# A nanobody at the surface of a STAS/SEC14 domain

The starting design is a 112-residue nanobody with no reliably predicted way of sitting on its target, a STAS/SEC14 domain-containing protein from an Acidobacteriota bacterium. All structures here are computed, and the outcomes come from assessing their interfaces, not from measurement.

Target: MPTDFIKKHECGQQWTALERPDICRLTLQGKVTLEECRQINQAHLEYARDVPYFFYLIDLTSLEDLPPAVRKEASETVKLLPLRGTAVKNAPLRAKVLARLLLTASNLFRRGPEANPLVFVETEEEALAWYEKRRQQIGGEAAA

Starting binder: EVQLVESGGGLVQAGGSLRLSCVASGITLEKTMMAWYRQPPGNERDWVATIWRSWTSYADSVKGRFTVSRDNAKNTLYLQMNSLEPEDTATYYCWDGNNRIWGQGTLVTVSS

Predicted starting complex, target first:
């Protein structure tokens, strides 16, 4: 898979990037600090000015802790982002529960092509195949 | 008002090439996320390729055979299709992702 990035940000031990015009990659590891979270949020808001939508590709393999204050700020920012699908790679059970909780609120008022559905994958290839299906739904408003 | 007009479709033999065009008005392609989709006869519309600025992305089924590009001076989006296969038979549409506007489509038929 290509590793070229449109925009890449390293935020302490975390990193995020916009790639393939419409995929925002996010890798979280260890204990995420509030400062790291704010840098990530600012980067994602910047990406949102550049493209009409994007997908999340999130790697939580090495995440140890996401403190309550971090979860609150992340959740608030996610609501503002033009997300149309979230794939979480290699999430342990604990991280899966957390991802579901964080993303449930972002979907309360979004349906169909505008929704940000959540899937869990083991490989990046699985996520990419799923985004192809999502692109069909997003572009194919004819189904709605 | 945004308008997208596709052209360049037609009948071609397998292994052949075609270049599709999508002329845009009411938007500036350089600042717009654009895509090509295709709808095979009797099937759902499939994503083919996306272009934004200098970055491109392709569906697995066309990677290496199709190239999306843009001429900013002519405000025209292109899809170069090489090594065409009968499975590429479809109506091809350009799509403005920012305004969610479709063109009318151009039919490509690839014969054996």
């Amino acid at each position: 898979m290509p590793t070229d990035f449109i925009k890449k940000h390293e935020c302490g031990q975390q990193w995020t990037a916009l790639e393939r015009p419409d995929i925002c990659r996010l890798t979280l590891q260890g204990k995420v600090t509030l400062e790291e979270c704010r840098q990530i949020n600012q980067a994602h808001l910047e990406y949102a000015r550049d493209v009409p939508y994007f997908f999340y590709l999130i790697d939580l393999t090495s995440l140890e802790d996401l403190p309550p204050a971090v979860r609150k700020e992340a959740s608030e920012t996610v609501k503002l982002l033009p997300l149309r699908g979230t794939a979480v790679k290699n999430a342990p059970l604990r991280a899966k529960v957390l991802a579901r909780l964080l993303l449930t609120a972002s979907n309360l008022f979004r349906r169909g092509p505008e929704a940000n559905p959540l899937v869990f994958v083991e490989t990046e290839e699985e996520a990419l195949a799923w985004y192809e299906k999502r692109r069909q739904q997003i572009g194919g408003e004819a189904a709605a | 008002e945004v308008q997208l007009v596709e052209s360049g479709g037609g009948l071609v033999q397998a292994g052949g090439s075609l270049r599709l065009s999508c002329v845009a008005s009411g938007i500036t392609l350089e600042k717009t996320m654009m895509a090509w989709y295709r709808q095979p006869p009797g099937n759902e519309r499939d994503w083919v390729a996306t272009i934004w600025r200098s970055w491109t992305s392709y569906a697995d089924s066309v990677k290496g055979r199709f190239t999306v590009s843009r001429d900013n001076a002519k405000n025209t989006l292109y899809l170069q299709m090489n090594s065409l296969e009968p499975e590429d038979t479809a109506t091809y549409y350009c799509w403005d992702g920012n305004n969610r506007i479709w063109g009318q489509g151009t039919l490509v038929t690839v014969s054996s």

Residues are numbered sequentially along each chain, not by an antibody scheme. Each variant is made from, and compared with, the current lead, the best design so far.

## The CDR2 and CDR3 loops

The binder's Trp55 in CDR2 and Trp95 in CDR3 begin without assignable partners. Is W55L/W95L expected to increase affinity? No, a decrease is expected. The variant also lacks a dependable placement, so contacts cannot explain the loss.

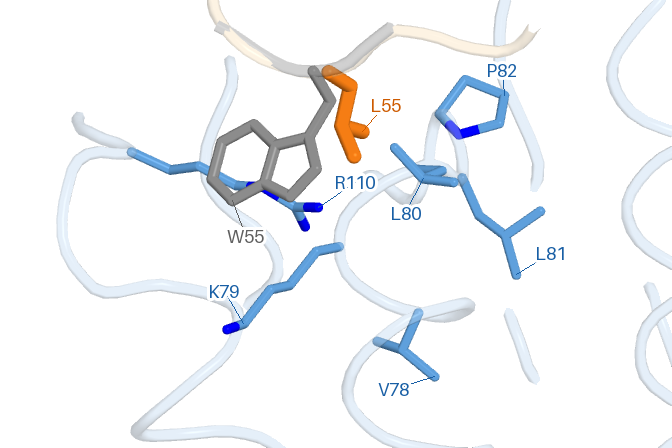
W55L near target residues 78–82 and Arg110, with the old binder overlaid on the new pose; close-ups show the old side chain gray, the new one orange and target residues blue. Dashes in these pictures mark polar contacts in a single prediction; some don't hold up in repeat predictions, and the text doesn't count them.

Ser57 in CDR2 and Asn98 in CDR3 likewise have no known partners. Is the nanobody predicted to bind better with S57G/N98S? No, worse. Its position remains uncertain, and the starting design stays the current lead.

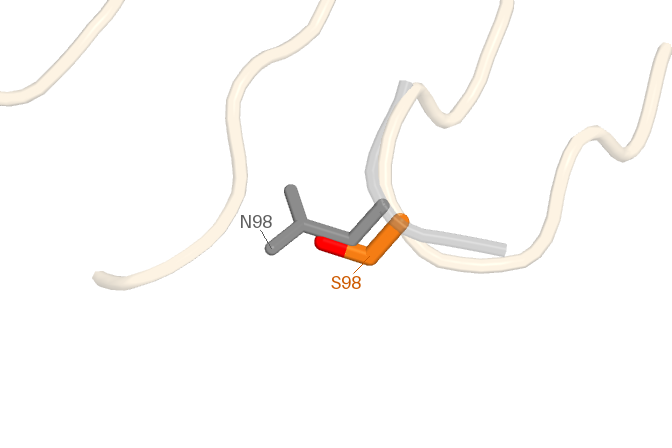
N98S, with the old binder overlaid on the new pose and no target residue near enough to draw.

Which direction does predicted binding move with S57A/G97V, again one substitution in each loop of the unplaced binder? Sharply upward, and this becomes the current lead. The binder now has a defined seat: Ala57 grazes the target's Arg20 and Pro21, while Val97 rests against the target's Pro52 and Tyr53. Valine offers those rings a nonpolar surface that glycine lacks and may stiffen CDR3, though either substitution could contribute.

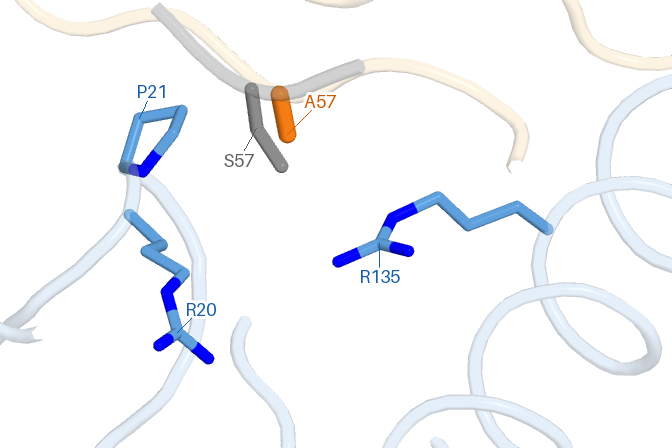
S57A beside the target's Arg20, Pro21 and Arg135.

## The target's C-terminal helix and neighboring loops

The binder's Ala59 in CDR2 brushes the target's Glu132. Arg100 in CDR3 forms a salt bridge with the target's Glu114 but lies near its similarly charged Arg84. Is A59Q/R100L a gain-of-affinity pair? No, predicted affinity is about unchanged, and neither substitution is kept. Gln59 retains the light touch, and Leu100 finds no lasting partner. Losing an attraction and a repulsion together may roughly cancel out.

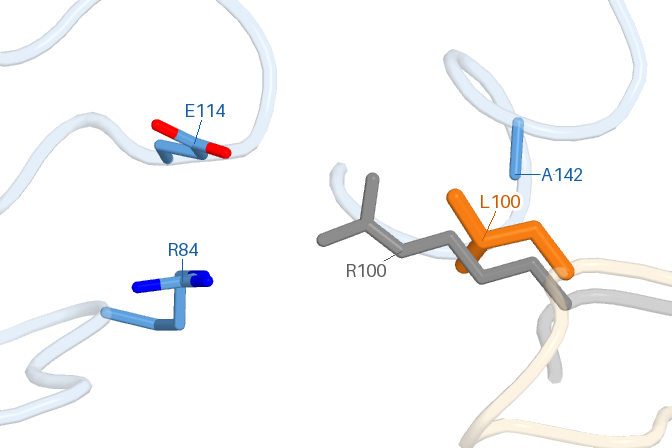
R100L with the target's Arg84, Glu114 and Ala142.

Met33 in CDR1 lies against a patch of target loop residues: Pro21, Val51, Pro52 and Tyr53. What consequence does M33F/R100Y, which also removes the binder's salt-bridging arginine, have for binding? Predicted binding becomes stronger, and both substitutions carry forward. Phe33 keeps the patch and also reaches the target's Asp22, while Tyr100 meets Ala142 on the target's helix. A broad ring plausibly suits the proline-rich surface, but the tyrosine may share the credit.

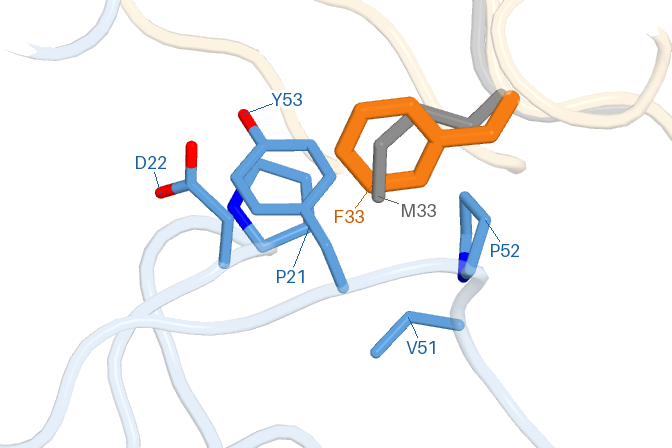
M33F among the target's Pro21, Asp22, Val51, Pro52 and Tyr53.

## Around the target's Pro21 and Pro52

The binder's Phe33 now covers that patch, and Ala59 still skims the target's Glu132. Is F33Y/A59N expected to raise affinity? No, a large decrease is expected, and the binder can no longer be placed reliably. Tyrosine's hydroxyl may be hard to bury among mostly nonpolar neighbors, although Asn59 could also be responsible.

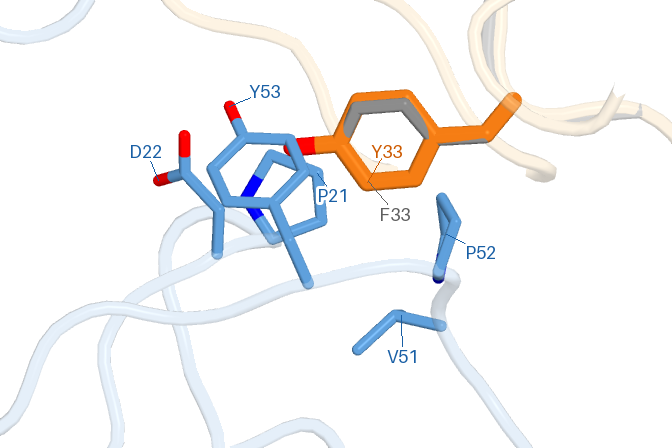
F33Y overlaid on the earlier pose, with the target's Pro21, Asp22, Val51, Pro52 and Tyr53.

F33S/Y100V replaces the binder's rings on the loop patch and on the target's Ala142. Does this variant bind better? No, it is predicted to bind far worse, with no clear docking position. Both side chains shrink, so lost packing surface is a likely cause.

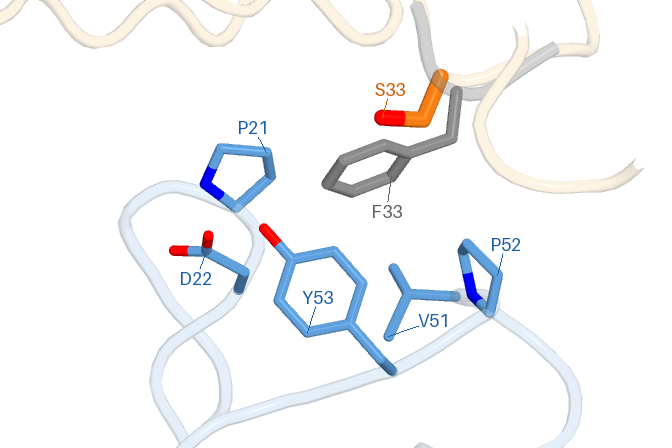
F33S overlaid on the earlier pose, facing the target's Pro21, Asp22 and residues 51–53.

The binder's Thr50 in CDR2 rests on the target's Pro21, Ala59 lightly meets its Glu132, and Asn98 lies against its Pro52. Which way does computed binding move with T50I/A59L/N98Y? Steeply downward. No trustworthy arrangement emerges. All three replacements are larger and might crowd the interface, but their effects cannot be separated.

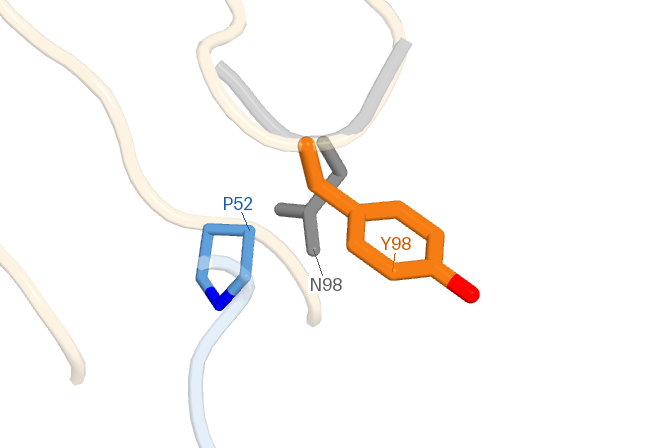
N98Y overlaid on the earlier pose beside the target's Pro52.

Trp52 in CDR2 spans the target's Ile6, Pro21, Asp50 and Val51, sharing the proline and valine with the binder's Phe33. Does F33I/W52I bring a gain in affinity? No, it greatly reduces predicted affinity and leaves the placement unresolved. Isoleucine is hydrophobic too, which suggests that the reach or flatness of at least one ring matters.

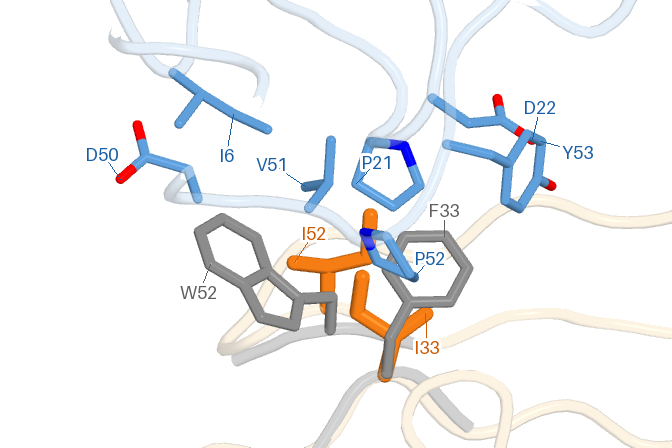
F33I/W52I overlaid on the earlier pose, with the target's Ile6, Pro21, Asp22 and residues 50–53.

Trp55 in CDR2 covers the target's Asp4, Phe5, Ile6 and Pro21, next to the patch under the binder's Phe33. What does F33H/W55F do to binding? Modelled binding becomes much weaker, with no dependable pose. Keeping rings at both positions is apparently not enough: histidine is more polar than phenylalanine, and phenylalanine is smaller than tryptophan.

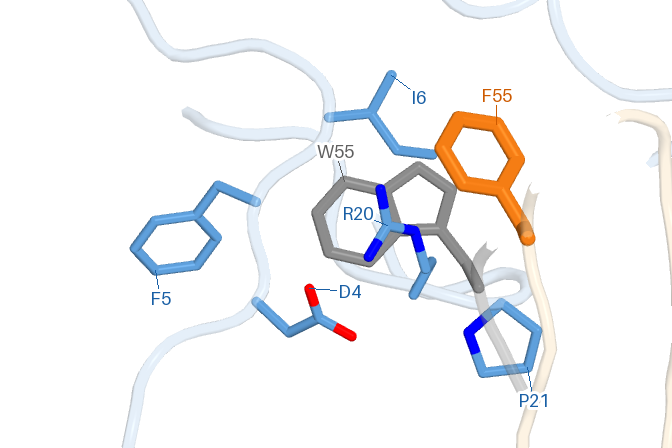
W55F with the target's Asp4, Phe5, Ile6, Arg20 and Pro21.

F33M/A59R returns the binder's patch-covering residue to methionine and replaces the alanine that grazes the target's Glu132. Is it expected to increase affinity? No, a steep fall is expected. Arginine near glutamate might look attractive, but the complex is too uncertain to show a salt bridge or explain the loss.

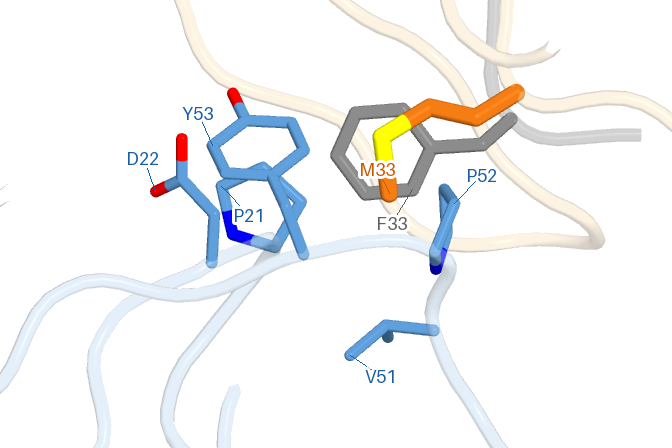
F33M beside the target's Pro21, Asp22, Val51, Pro52 and Tyr53.

## CDR2 and the target's Ile6, Arg20 and Pro21

In the current lead, Phe33 still covers the loop patch, Ser54 has no steady partner, and Ala57 just reaches the target's Arg20. Is the nanobody predicted to bind better with F33M/S54G/A57T? Yes, better, and all three substitutions are kept. Met33 holds the patch except for the target's Asp22, Gly54 makes no lasting contact, and Thr57 sits more fully against the target's Arg20.

Threonine's extra bulk may help, as may glycine's freedom to turn the backbone. Since methionine is tolerated here, Arg59 becomes the likelier culprit in the previous variant, although these CDR2 substitutions could be masking a cost.

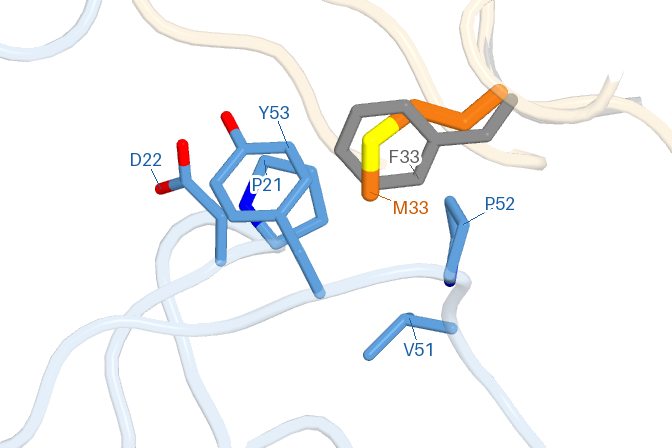
F33M with the target's Pro21, Asp22 and residues 51–53.

The binder's Thr50 now only skims the target's Pro21 and Arg135, while Asn98 leans on the target's Pro52. Which direction does predicted binding take with T50Y/N98W? Far downward, and the binder loses its defined seat. Enlarging these two positions together has again gone badly, suggesting that at least one has little spare room.

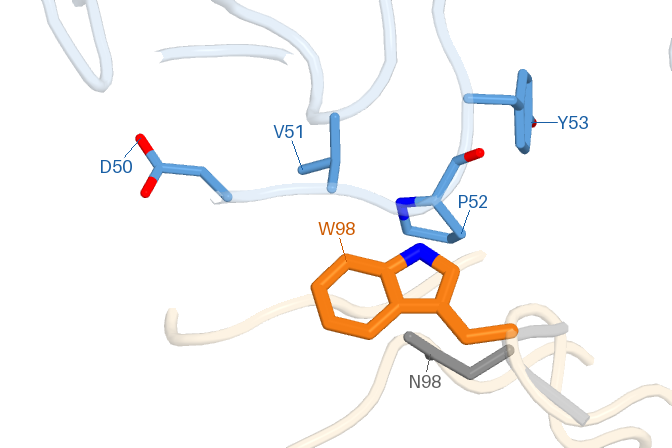
N98W overlaid on the earlier pose near the target's Asp50, Val51, Pro52 and Tyr53.

The current lead's Trp55 contacts the target's Ile6 and Pro21, and Thr57 contacts the target's Arg20. Is W55Y/T57H a gain-of-affinity pair? No, it lowers predicted affinity. Tyr55 keeps the target's Ile6 but loses Pro21, while His57 still meets Arg20. The lost proline contact may matter, or histidine may fit beside arginine less well than threonine does.

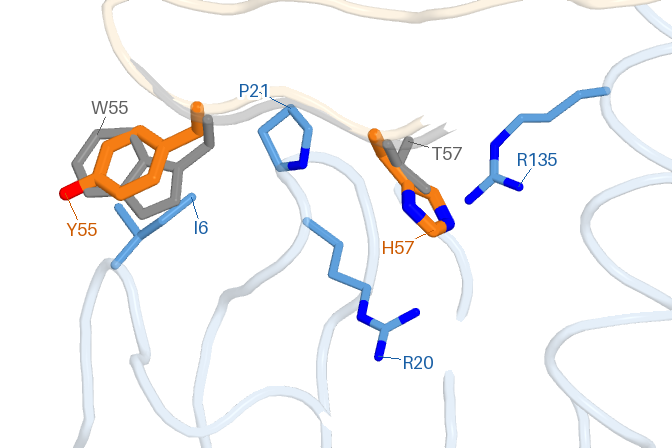
W55Y/T57H with the target's Ile6, Arg20, Pro21 and Arg135.

The binder's Thr57 lies against the target's Arg20, Tyr58 has no consistent partner, and Val97 presses on the target's Pro52 and Tyr53. What consequence does T57I/Y58R/V97T have? Computed binding becomes far weaker, without a reliable placement. Threonine at 97 would put a hydroxyl where a methyl suited the rings, but the added bulk at 57 or charge at 58 could also hurt.

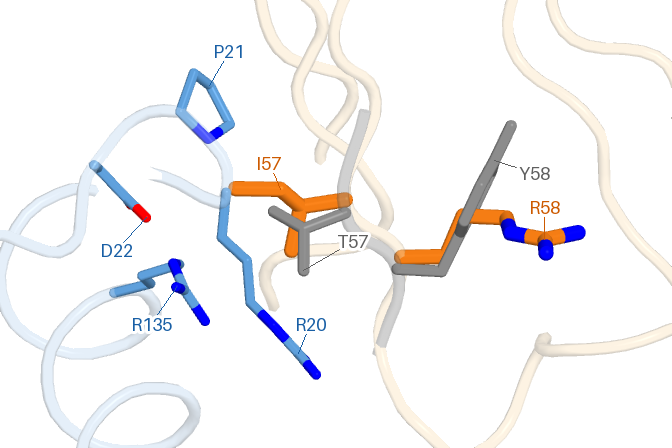
T57I/Y58R overlaid on the earlier pose, with the target's Arg20, Pro21, Asp22 and Arg135.

## Where CDR1 and CDR2 meet the target

The binder's Met33 touches the target's Pro21, Val51, Pro52 and Tyr53, and Trp55 touches the target's Ile6 and Pro21. Is M33F/W55Y expected to increase affinity? Yes, an increase is expected, making this the current lead. Phe33 regains the target's Asp22, and Tyr55 holds both of the tryptophan's partners. Fuller coverage of the patch may explain the gain, though neither substitution is isolated. Tyr55 missed the proline when accompanied by Met33 and His57, so its fit seems to depend on its neighbors.

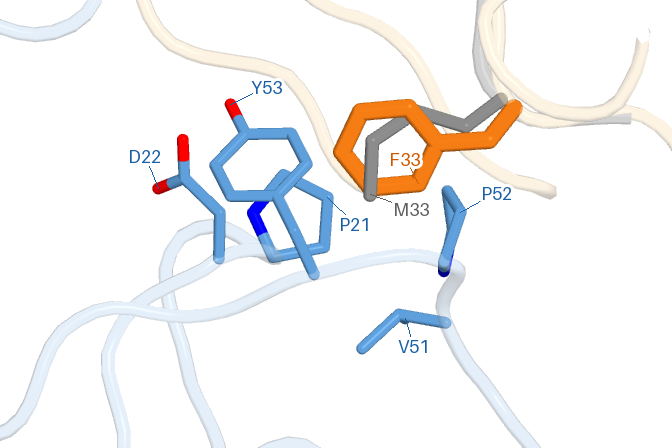
M33F facing the target's Pro21, Asp22, Val51, Pro52 and Tyr53.

F33A/T57H/Y100K alters the binder's contacts with the loop patch and with the target's Arg20 and Ala142. Does this variant bind better? No, the prediction is far worse, with no settled pose. Alanine removes most of the side chain at 33 and lysine replaces a ring with a flexible, charged chain, so lost packing is plausible. His57 may add to the cost.

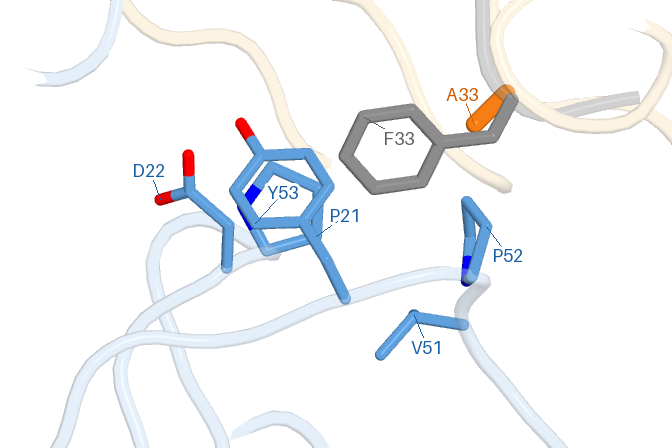
F33A overlaid on the earlier pose, with the target's Pro21, Asp22 and residues 51–53.

The binder's Tyr55 rests on the target's Ile6 and Pro21, and Ala59 brushes the target's Glu132. Which way does predicted binding move with Y55K/A59H? Sharply downward, and the docking becomes uncertain. Lysine's charge probably suits those two nonpolar partners poorly, although His59 cannot be cleared of blame.

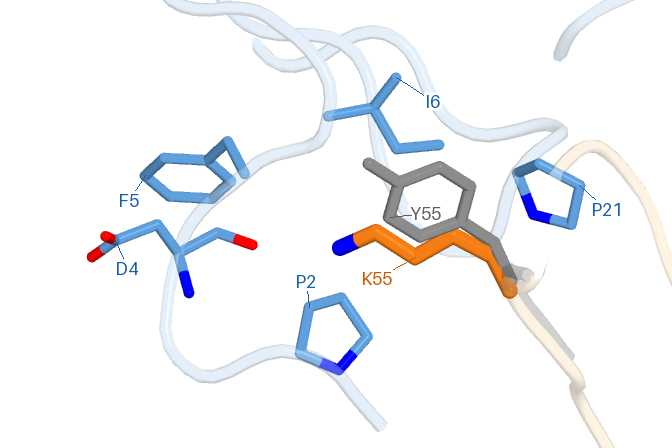
Y55K overlaid on the earlier pose near the target's Pro2, Asp4, Phe5, Ile6 and Pro21.

## The whole interface

The best design overall is the one produced by M33F/W55Y. It differs from the start by M33F/S54G/W55Y/S57T/G97V/R100Y and is predicted to bind far better, through a confidently modelled interface.

Final binder: EVQLVESGGGLVQAGGSLRLSCVASGITLEKTFMAWYRQPPGNERDWVATIWRGYTTYADSVKGRFTVSRDNAKNTLYLQMNSLEPEDTATYYCWDVNNYIWGQGTLVTVSS

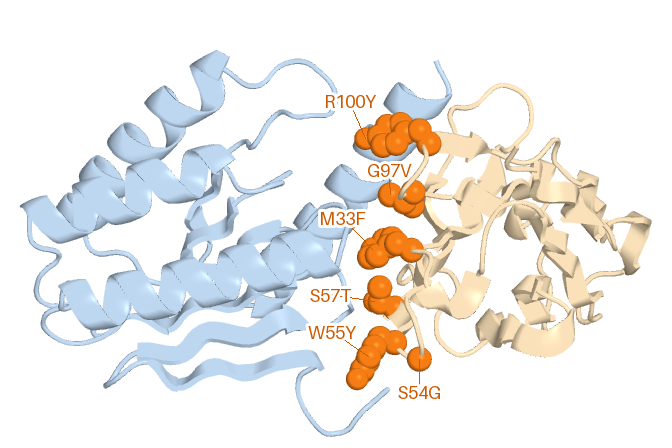
The final complex, with the target pale blue, the binder pale orange and side chains that differ from the start as orange spheres.

The predictions favor a binder that covers the target's loops around Pro21 and Pro52 with nonpolar surface. Binder position 33 contacts both loops and suits phenylalanine, with methionine workable in some settings. Around it, the favored binder has Trp52 on the target's Pro21, Asp50 and Val51, tyrosine or tryptophan at 55 on its Ile6 and Pro21, and Val97 on its Pro52 and Tyr53. The binder's compact Thr50, Thr57 and Asn98 meet the target's Pro21, Arg20 and Pro52, respectively.

The target's helix is covered largely by aromatic residues. In CDR3, Trp95 lies on the target's Ile138, Gly139 and Ala142, with Tyr100 also on Ala142. From the binder's framework, Trp47 meets the target's Glu132 and Arg135, Trp102 its Gly139 and Ala143, and Arg45 its Ala143. The binder's Tyr37 hydrogen-bonds to the target's Arg135 backbone and Asp46 to its Gln136, while Asp60 makes a backbone hydrogen bond with its Glu132 despite their like charges. These framework residues were never varied, so their individual worth is untested.

The predictions disfavor small or polar residues at binder position 33, isoleucines replacing both rings at 33 and 52, added bulk at 50 and 98 together, and lysine at 55. No variant that enlarges Ala59 improves on its lead. Because every substitution came with others, these cautions are firmest for the combinations actually modelled.